Designing a minibinder against a Clp protease subunit

The starting design is a 63-residue minibinder that sits along an exposed strand and a neighbouring helix of its target, the ATP-dependent Clp protease proteolytic subunit from Hyphomicrobium sp. Every structure and binding outcome here is computed, not measured.

Target sequence: MARCFVYFLKGIDAATASSLLMGVHQLMTEKSAATAASSKPSWDDMTIVMSSGGGDVIPAFGLYNEFMGLTVKLATHNAGAIDSAAILPFIAGKKRTASAASAFFFHQLQWTFPSKDQLTMGTISDSSTWLSRYEGLMAEAVASRTKLDKNKVLSLMRAGTSVDAAQAKEFGIIDGIEELSSSQTLRSYIA

Starting binder: MSVTLPEGAKVRFTVAADDEPSGSLTYIDEDGDERFRLEAFWDEGDDREEVLRALLERLIARL

Structure prediction before any mutation:
């Protein structure tokens, strides 16, 4: 079996999310071109190998929605840590695995007002609306793909919960605990 | 009503939407340490914006 490993070992922002999507799109284009030419693609399945401290939830949702739409059977693998916003692209994998020495970290979404910022009722109200909307959307996305319901996801986020690989399997966050092997890797992509 | 955050400091804002609706403002000083945290809760009968306004007023009073 020919494998494609896409490594994403970075925080999530607009640039890193765009780079990951561009890499995935490039690989999908190669697969489509081989099929159109009636030849065998150089790889059969794609695994996104992840370790990420999270970051910006907006591009993380972009990754989630784009990955949910892929026609290839996408796998995601936790190679170390999947933190906060990074849970979104991870949970989009149709097959999900984690290394034994790994964890998932749930956190509340937060808005940080920096030094010298002027806080008004307008800025507080806008931030409150933003936080409520995206926290709800994130919890719904995770619940829809796991054994957790929305309220349990929100509870984990509120508590700042660390979930190890065994608990992640029990929650349906992953299908199994596996160690990756590169013995037949045909493509590697670093995002 | 407004407040300008001191140089070096920041405020972290969170909301909890479901079981126990609440808002939280956390003051982080210039050394990165949490100095204090203010929380407020609301239910279906409350005006969320008025609760958040009171929370902001409590922050201003501490600064």
């Amino acid at each position: 079996m020919a494998r494609c490993f896409v490594y994403f070992l970075k925080g999530i922002d607009a640039a890193t999310a765009s780079s990951l999507l561009m890499g995935v799109h490039q690989l999908m284009t190669e697969k489509s071109a081989a099929t159109a030419a009636s030849s065998k693609p150089s790889w059969d399945d794609m695994t996104i190998v992840m370790s990420s401290g999270g970051g910006d939830v907006i591009p993380a949702f972009g990754l989630y929605n784009e990955f949910m739409g892929l026609t290839v059977k996408l796998a995601t693998h936790n190679a170390g840590a999947i933190d906060s916003a990074a849970i979104l692209p991870f949970i989009a994998g149709k097959k999900r695995t984690a290394s034994a020495a790994s964890a998932f970290f749930f956190h509340q979404l937060q808005w940080t007002f920096p030094s010298k910022d002027q806080l008004t009722m307008g800025t507080i109200s806008d931030s409150s609306t933003w936080l409520s909307r995206y926290e709800g959307l994130m919890a719904e996305a995770v619940a829809s793909r796991t054994k957790l319901d929305k309220n349990k996801v929100l509870s984990l986020m509120r508590a700042g919960t660390s979930v190890d690989a065994a608990q992640a399997k029990e929650f349906g966050i992953i299908d199994g605990i596996e160690e990756l092997s590169s013995s037949q890797t045909l493509r590697s992509y670093i995002a | 009503m407004s407040v300008t955050l001191p140089e070096g400091a920041k405020v972290r804002f969170t909301v909890a939407a479901d079981d126990e609706p609440s808002g939280s403002l956390t003051y982080i000083d210039e050394d990165g340490d949490e100095r204090f945290r203010l929380e407020a809760f609301w239910d279906e009968g409350d005006d969320r914006e008025e609760v958040l306004r009171a929370l902001l007023e409590r922050l201003i009073a501490r600064l």

The binder's first two strands pair with the target backbone between Trp111 and Leu119. Binder Phe13 lies among target Phe113, Ile124, Ser127, Ser128 and Leu131, while the binder helix runs past target Met121, Ile124 and Ser128. Each step makes substitutions in the running best, initially this design.

1. What does S2E/F13M do? Result: Predicted affinity is far lower, and no reliable complex emerges. Binder Ser2 originally hydrogen-bonds to target Gln118, and Phe13 fills the space between target strand and helix. Flexible methionine may replace the ring poorly, but either substitution could be responsible.

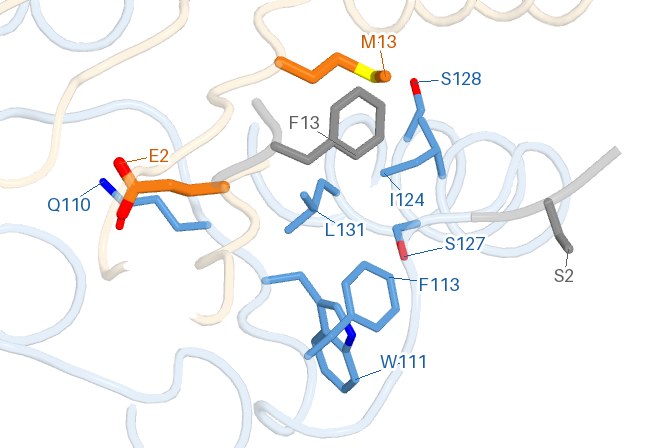
S2E/F13M with target residues including Phe113, Ile124 and Leu131, showing old side chains in gray, new ones in orange and the target in blue. Each close-up shows one of several predicted models, with close polar atoms joined by dashes; a bond that most other predictions lack is treated as absent in the text.

2. How does R48G/L59I fare? Result: It is predicted to be severely damaging, leaving the binder's placement uncertain. In the running best, binder Arg48 hydrogen-bonds to target Ser128 and Leu59 grazes target Leu119. Glycine may destabilize the binder helix.

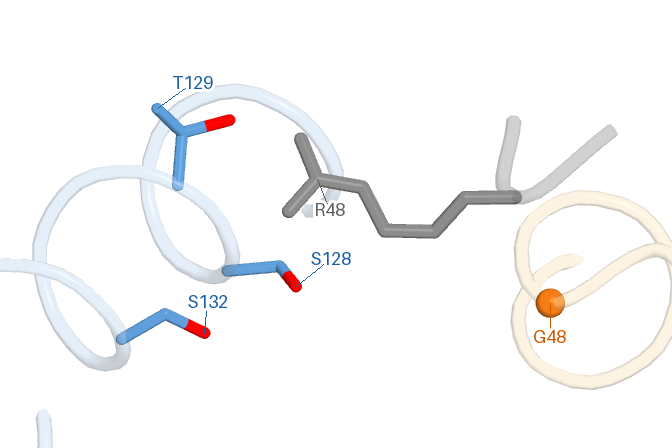
R48G beside target Ser128, Thr129 and Ser132.

3. What follows from A9V/R53Y? Result: Predicted affinity is about the same, and the pair is not kept. Binder Val9 retains the backbone bond to target Ser115, and Tyr53 rests against target Met121 as arginine did, suggesting that neither contact needs the original side chain.

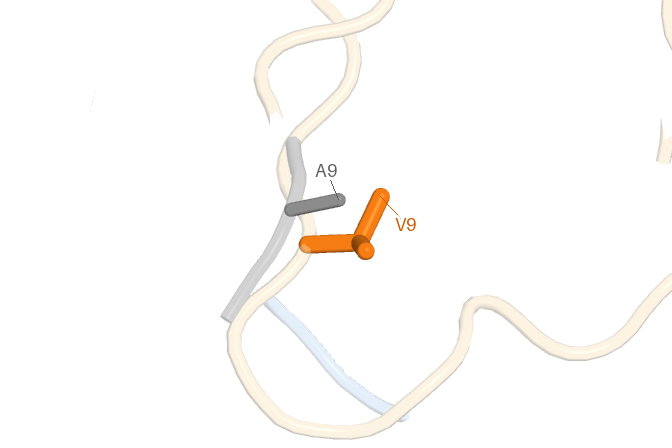
A9V, with no target residue near enough to draw.

4. What about E7R/L25P? Result: This is a much poorer predicted binder, with no dependable bound arrangement. Binder Glu7 originally lies against target Lys116, which arginine might repel. Binder Leu25 only brushes target Ile124, but proline there could disrupt the binder's third strand.

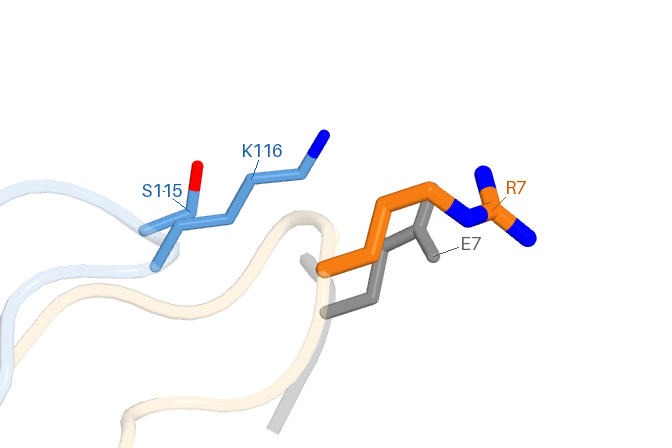
E7R near target Ser115 and Lys116.

5. Does T4E/E7P/F13L change anything? Result: Predicted affinity is lower. Binder positions 4 and 7 leave target Lys116, and Leu13 keeps the backbone bond to target Trp111 but no longer reaches Ile124. Binder Leu5 also loses its pairing with target Lys116 and Asp117. No single loss can be assigned the blame.

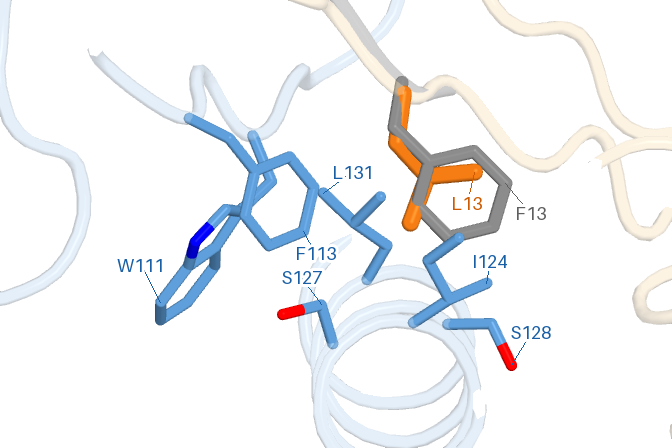
F13L among target Phe113, Ile124 and Leu131.

6. What is the effect of T4P/L56F? Result: The pair is predicted to be strongly damaging. Binder Pro4 loses contact with target Lys116, and neighbouring Leu5 loses its backbone pairing, while Phe56 still meets target Leu119, Thr120 and Met121. Proline may distort the first strand, and the bulkier ring may also contribute.

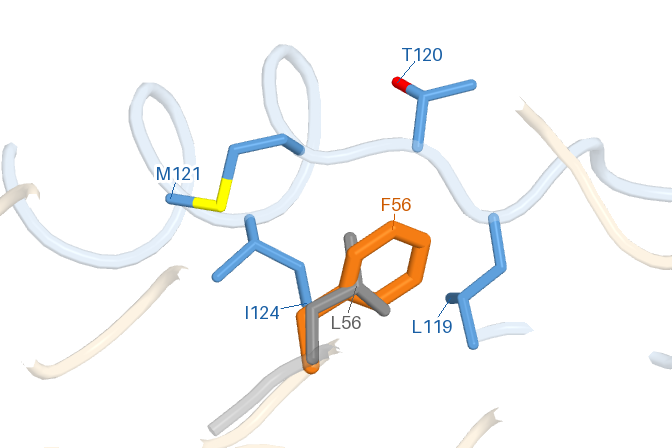
L56F with target Leu119, Thr120, Met121 and Ile124.

7. How does F13L/V15I/D46E compare? Result: It is predicted to be tolerated, leaving the running best unchanged. Binder Leu13 gives up target Ile124 and Ser128 but retains Phe113 and Leu131. Binder Ile15 keeps valine's contacts, and position 46 stays off the interface. The larger isoleucine might offset the smaller leucine.

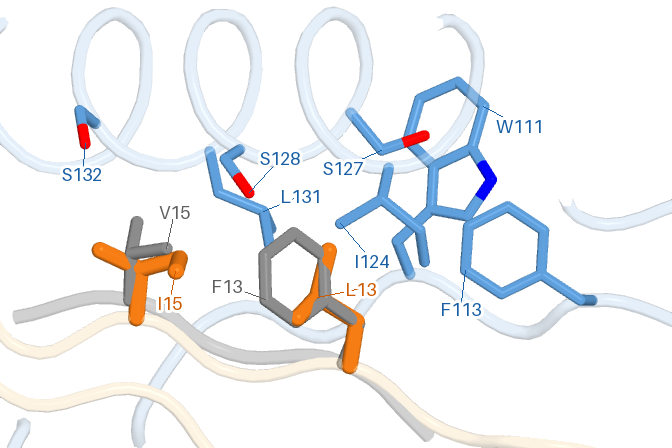
F13L/V15I with target Phe113, Ser128 and Leu131.

8. What happens with G8H/V11W/D19Y? Result: Predicted affinity is much lower. Binder Trp11 stays paired with target Phe113 but loses valine's contact with target Leu119, while binder positions 8 and 19 remain peripheral. Tryptophan may be too large for this site, though its effect is not isolated.

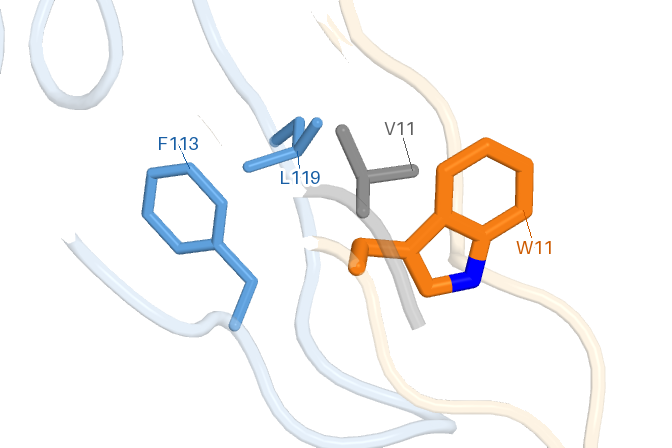
V11W beside target Phe113 and Leu119.

9. Where does F13G/A16D lead? Result: It gives a far poorer predicted binder. Binder Gly13 retains the backbone bond to target Trp111, but all the ring's contacts disappear. Binder Asp16 gains a salt bridge to target Arg158, apparently too little to make up for the emptied hydrophobic site.

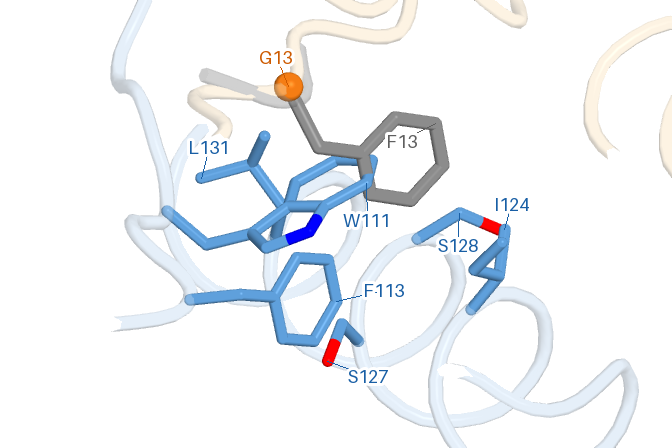
F13G amid target Trp111, Phe113, Ile124 and Leu131.

10. What does L5H/D19T do? Result: It is predicted to be highly damaging. Binder Leu5 originally nestles against target Phe113, Ser115 and Leu119, whereas His5 makes no lasting contact and its neighbours loosen too. Binder position 19 still only skims target Arg158, so the more polar histidine is the likelier cause.

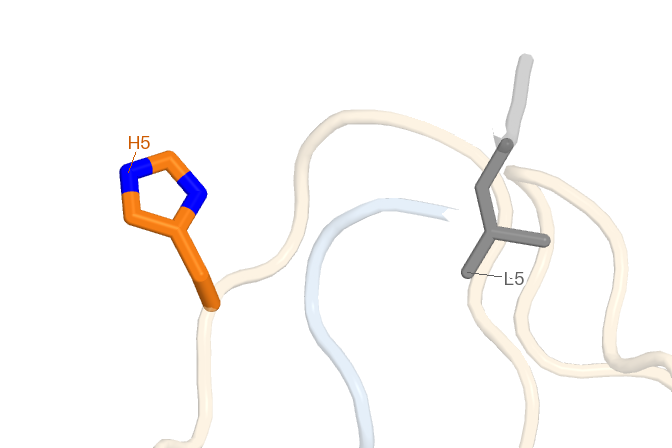
L5H, with the old binder laid onto the new pose and no target residue near enough to draw.

11. And L5Y/E7A? Result: Predicted affinity is essentially unchanged, and neither substitution is carried forward. Binder Tyr5 trades pairing with target Lys116 and Asp117 for a hydrogen bond to the target Phe113 backbone and contact with Pro114. Binder Ala7 lets go of target Lys116. The new contacts plausibly balance the losses.

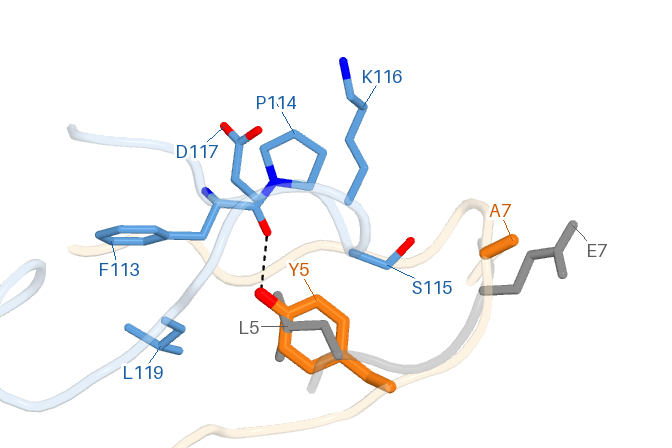
L5Y/E7A with target Phe113, Pro114, Ser115 and Lys116.

12. How does S2A/L56F fare? Result: It is a poorer predicted binder. Binder Ala2 loses the hydrogen bond to target Gln118. Binder Phe56 adds contact with target Ile124, yet the first strand loses contacts with target Phe113 and Lys116. Together with step 6, this suggests that the ring may crowd the site.

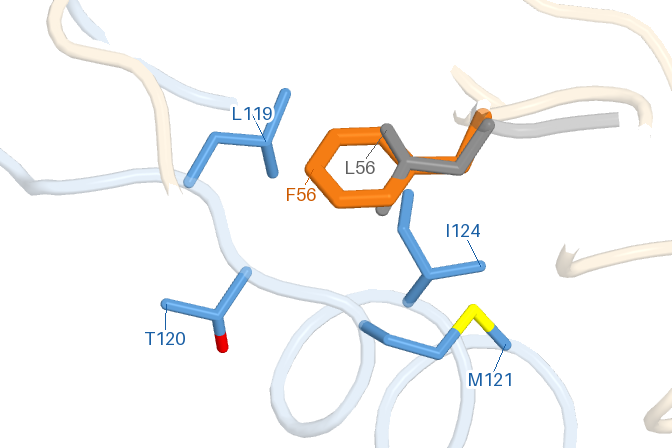
L56F against target Leu119, Thr120, Met121 and Ile124.

13. What comes of A16Q/R48N? Result: Predicted affinity is higher, and this becomes the running best. Binder Gln16 lies against target Arg158 as alanine did, while Asn48 gives up the hydrogen bond to target Ser128. Binder Glu49 also loses its bond to target Ser125. These contacts do not explain the gain.

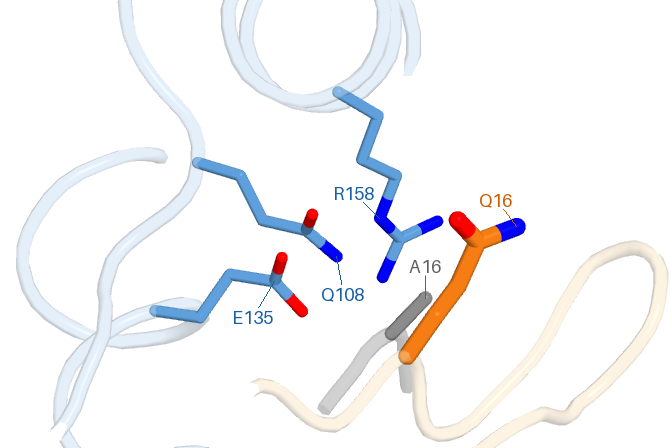
A16Q near target Gln108, Glu135 and Arg158.

14. What about A9N/K10E/L25K? Result: The set is predicted to be very damaging, with no trustworthy placement on the target. Beforehand, binder Ala9 bonds to the target Ser115 backbone, and Lys10 lies along target Thr112 and Pro114. Reversing that lysine's charge, or putting a charge at hydrophobic binder position 25, could upset the interface or the fold.

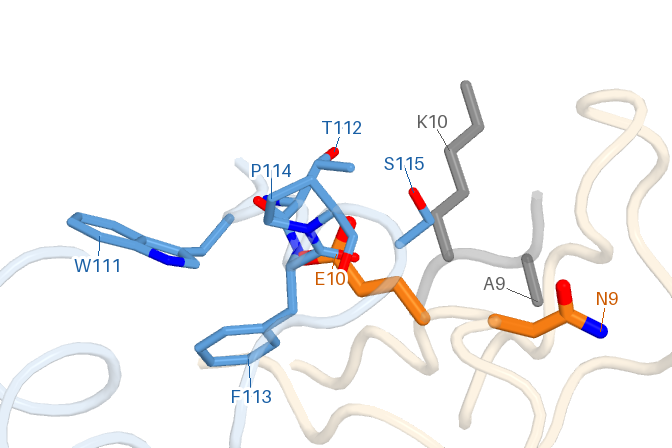
A9N/K10E laid onto the earlier design's pose, beside target Thr112, Pro114 and Ser115.

15. How does L5Y/A9D/N48R compare? Result: Predicted affinity is lower. Binder Tyr5 again swaps its backbone pairing for a bond to target Phe113, Asp9 keeps the bond to target Ser115, and Glu7 loses a salt bridge to target Lys116. Restored binder Arg48 only grazes target Ser128. The reversal may undo part of step 13, but it is not tested alone.

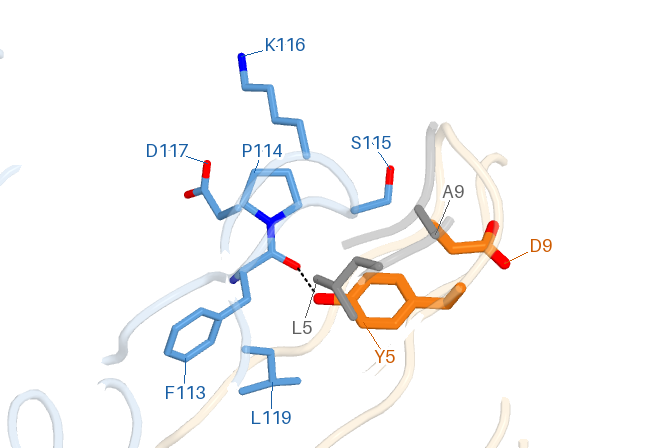
L5Y/A9D with target Phe113, Ser115, Lys116 and Leu119.

16. What is the effect of A17V/E49D/L52Y? Result: It is predicted to be advantageous and becomes the running best. Binder Tyr52 keeps leucine's contact with target Ile124, extends to Ser125 and hydrogen-bonds to Ser128. Binder Asp49 settles against target Met121 and bonds to Ser125, while binder Val17 stays marginal. The gain plausibly comes from matching the target helix's mix of hydrophobic side chains and serine hydroxyls.

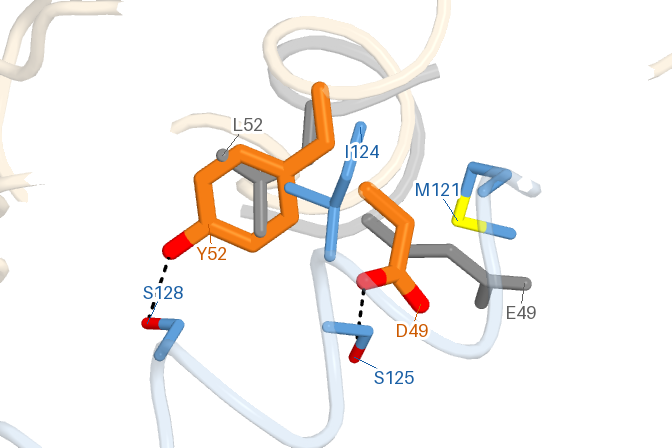
E49D/L52Y facing target Met121, Ile124, Ser125 and Ser128.

17. What happens with V3T/Q16A/N48R? Result: The design is a poorer predicted binder. Binder Thr3 keeps its backbone bond to target Leu119 and adds packing there, but binder Leu5 loses contacts with target Phe113 and Lys116. Binder Ala16 still meets target Arg158, and Arg48 hardly engages. Undoing step 13 may explain the decline, although V3T could contribute.

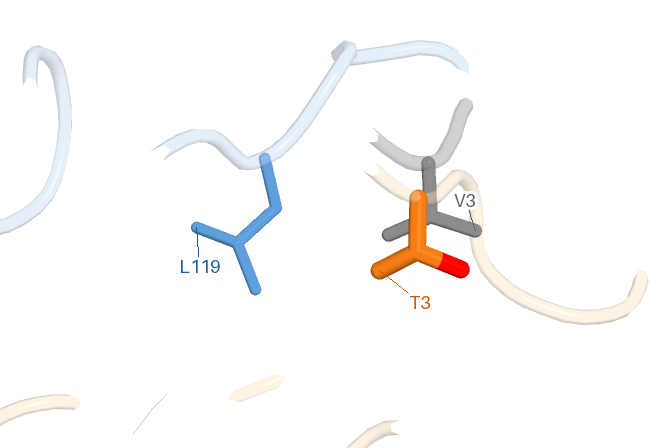
V3T beside target Leu119.

18. Where does S2A/T4D/K10S lead? Result: It is predicted to be tolerated but is not kept. Binder positions 2, 4 and 10 largely release target Gln118, Lys116 and Thr112, respectively, and binder Leu5 loses its backbone pairing. These contacts appear dispensable here, so similar losses may not explain earlier declines.

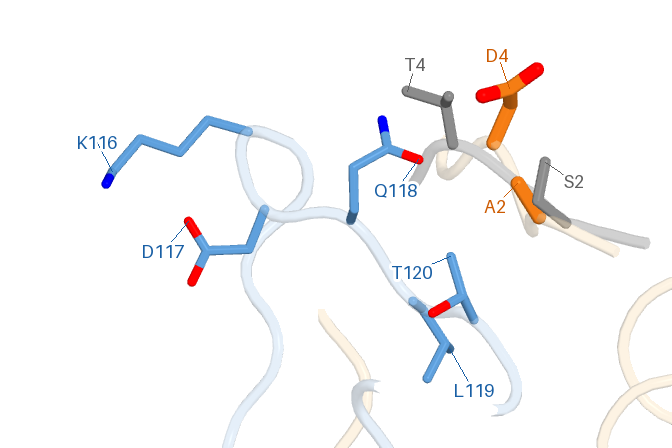
S2A/T4D near target Lys116, Gln118 and Leu119.

The best design overall comes from step 16 and carries A16Q/A17V/R48N/E49D/L52Y. It is a better predicted binder than the start, with a confidently modelled interface.

Final binder: MSVTLPEGAKVRFTVQVDDEPSGSLTYIDEDGDERFRLEAFWDEGDDNDEVYRALLERLIARL

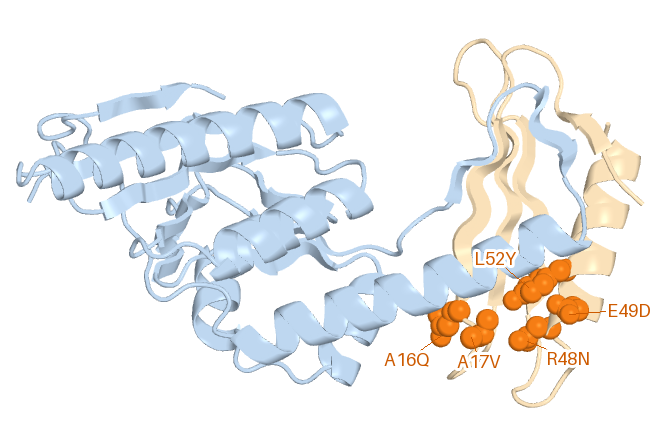
The final complex, with the target pale blue, the binder pale orange and side chains that differ from the start as orange spheres.

For this target, the predictions favor backbone pairing from binder positions 3, 9, 11 and 13 to target Leu119, Ser115, Phe113 and Trp111, supported by hydrophobic side chains. On the binder, that means compact valine at 11, phenylalanine at 13, valine or isoleucine at 15, and leucine at 5 and 56. Leu13 and Tyr5 are each tolerated in one combination but not in another.

Facing the target's helical serines, the predictions favor binder side chains that both pack and hydrogen-bond, as Asp49 and Tyr52 do. They also favor the neutral polar pair Gln16 and Asn48 on the binder, for reasons the contacts leave open.

They disfavor binders with glycine at 13 or 48, methionine at 13, proline within strands, histidine at 5, or large rings at 11 and 56. Because every step combines substitutions, these preferences for individual positions remain inferences.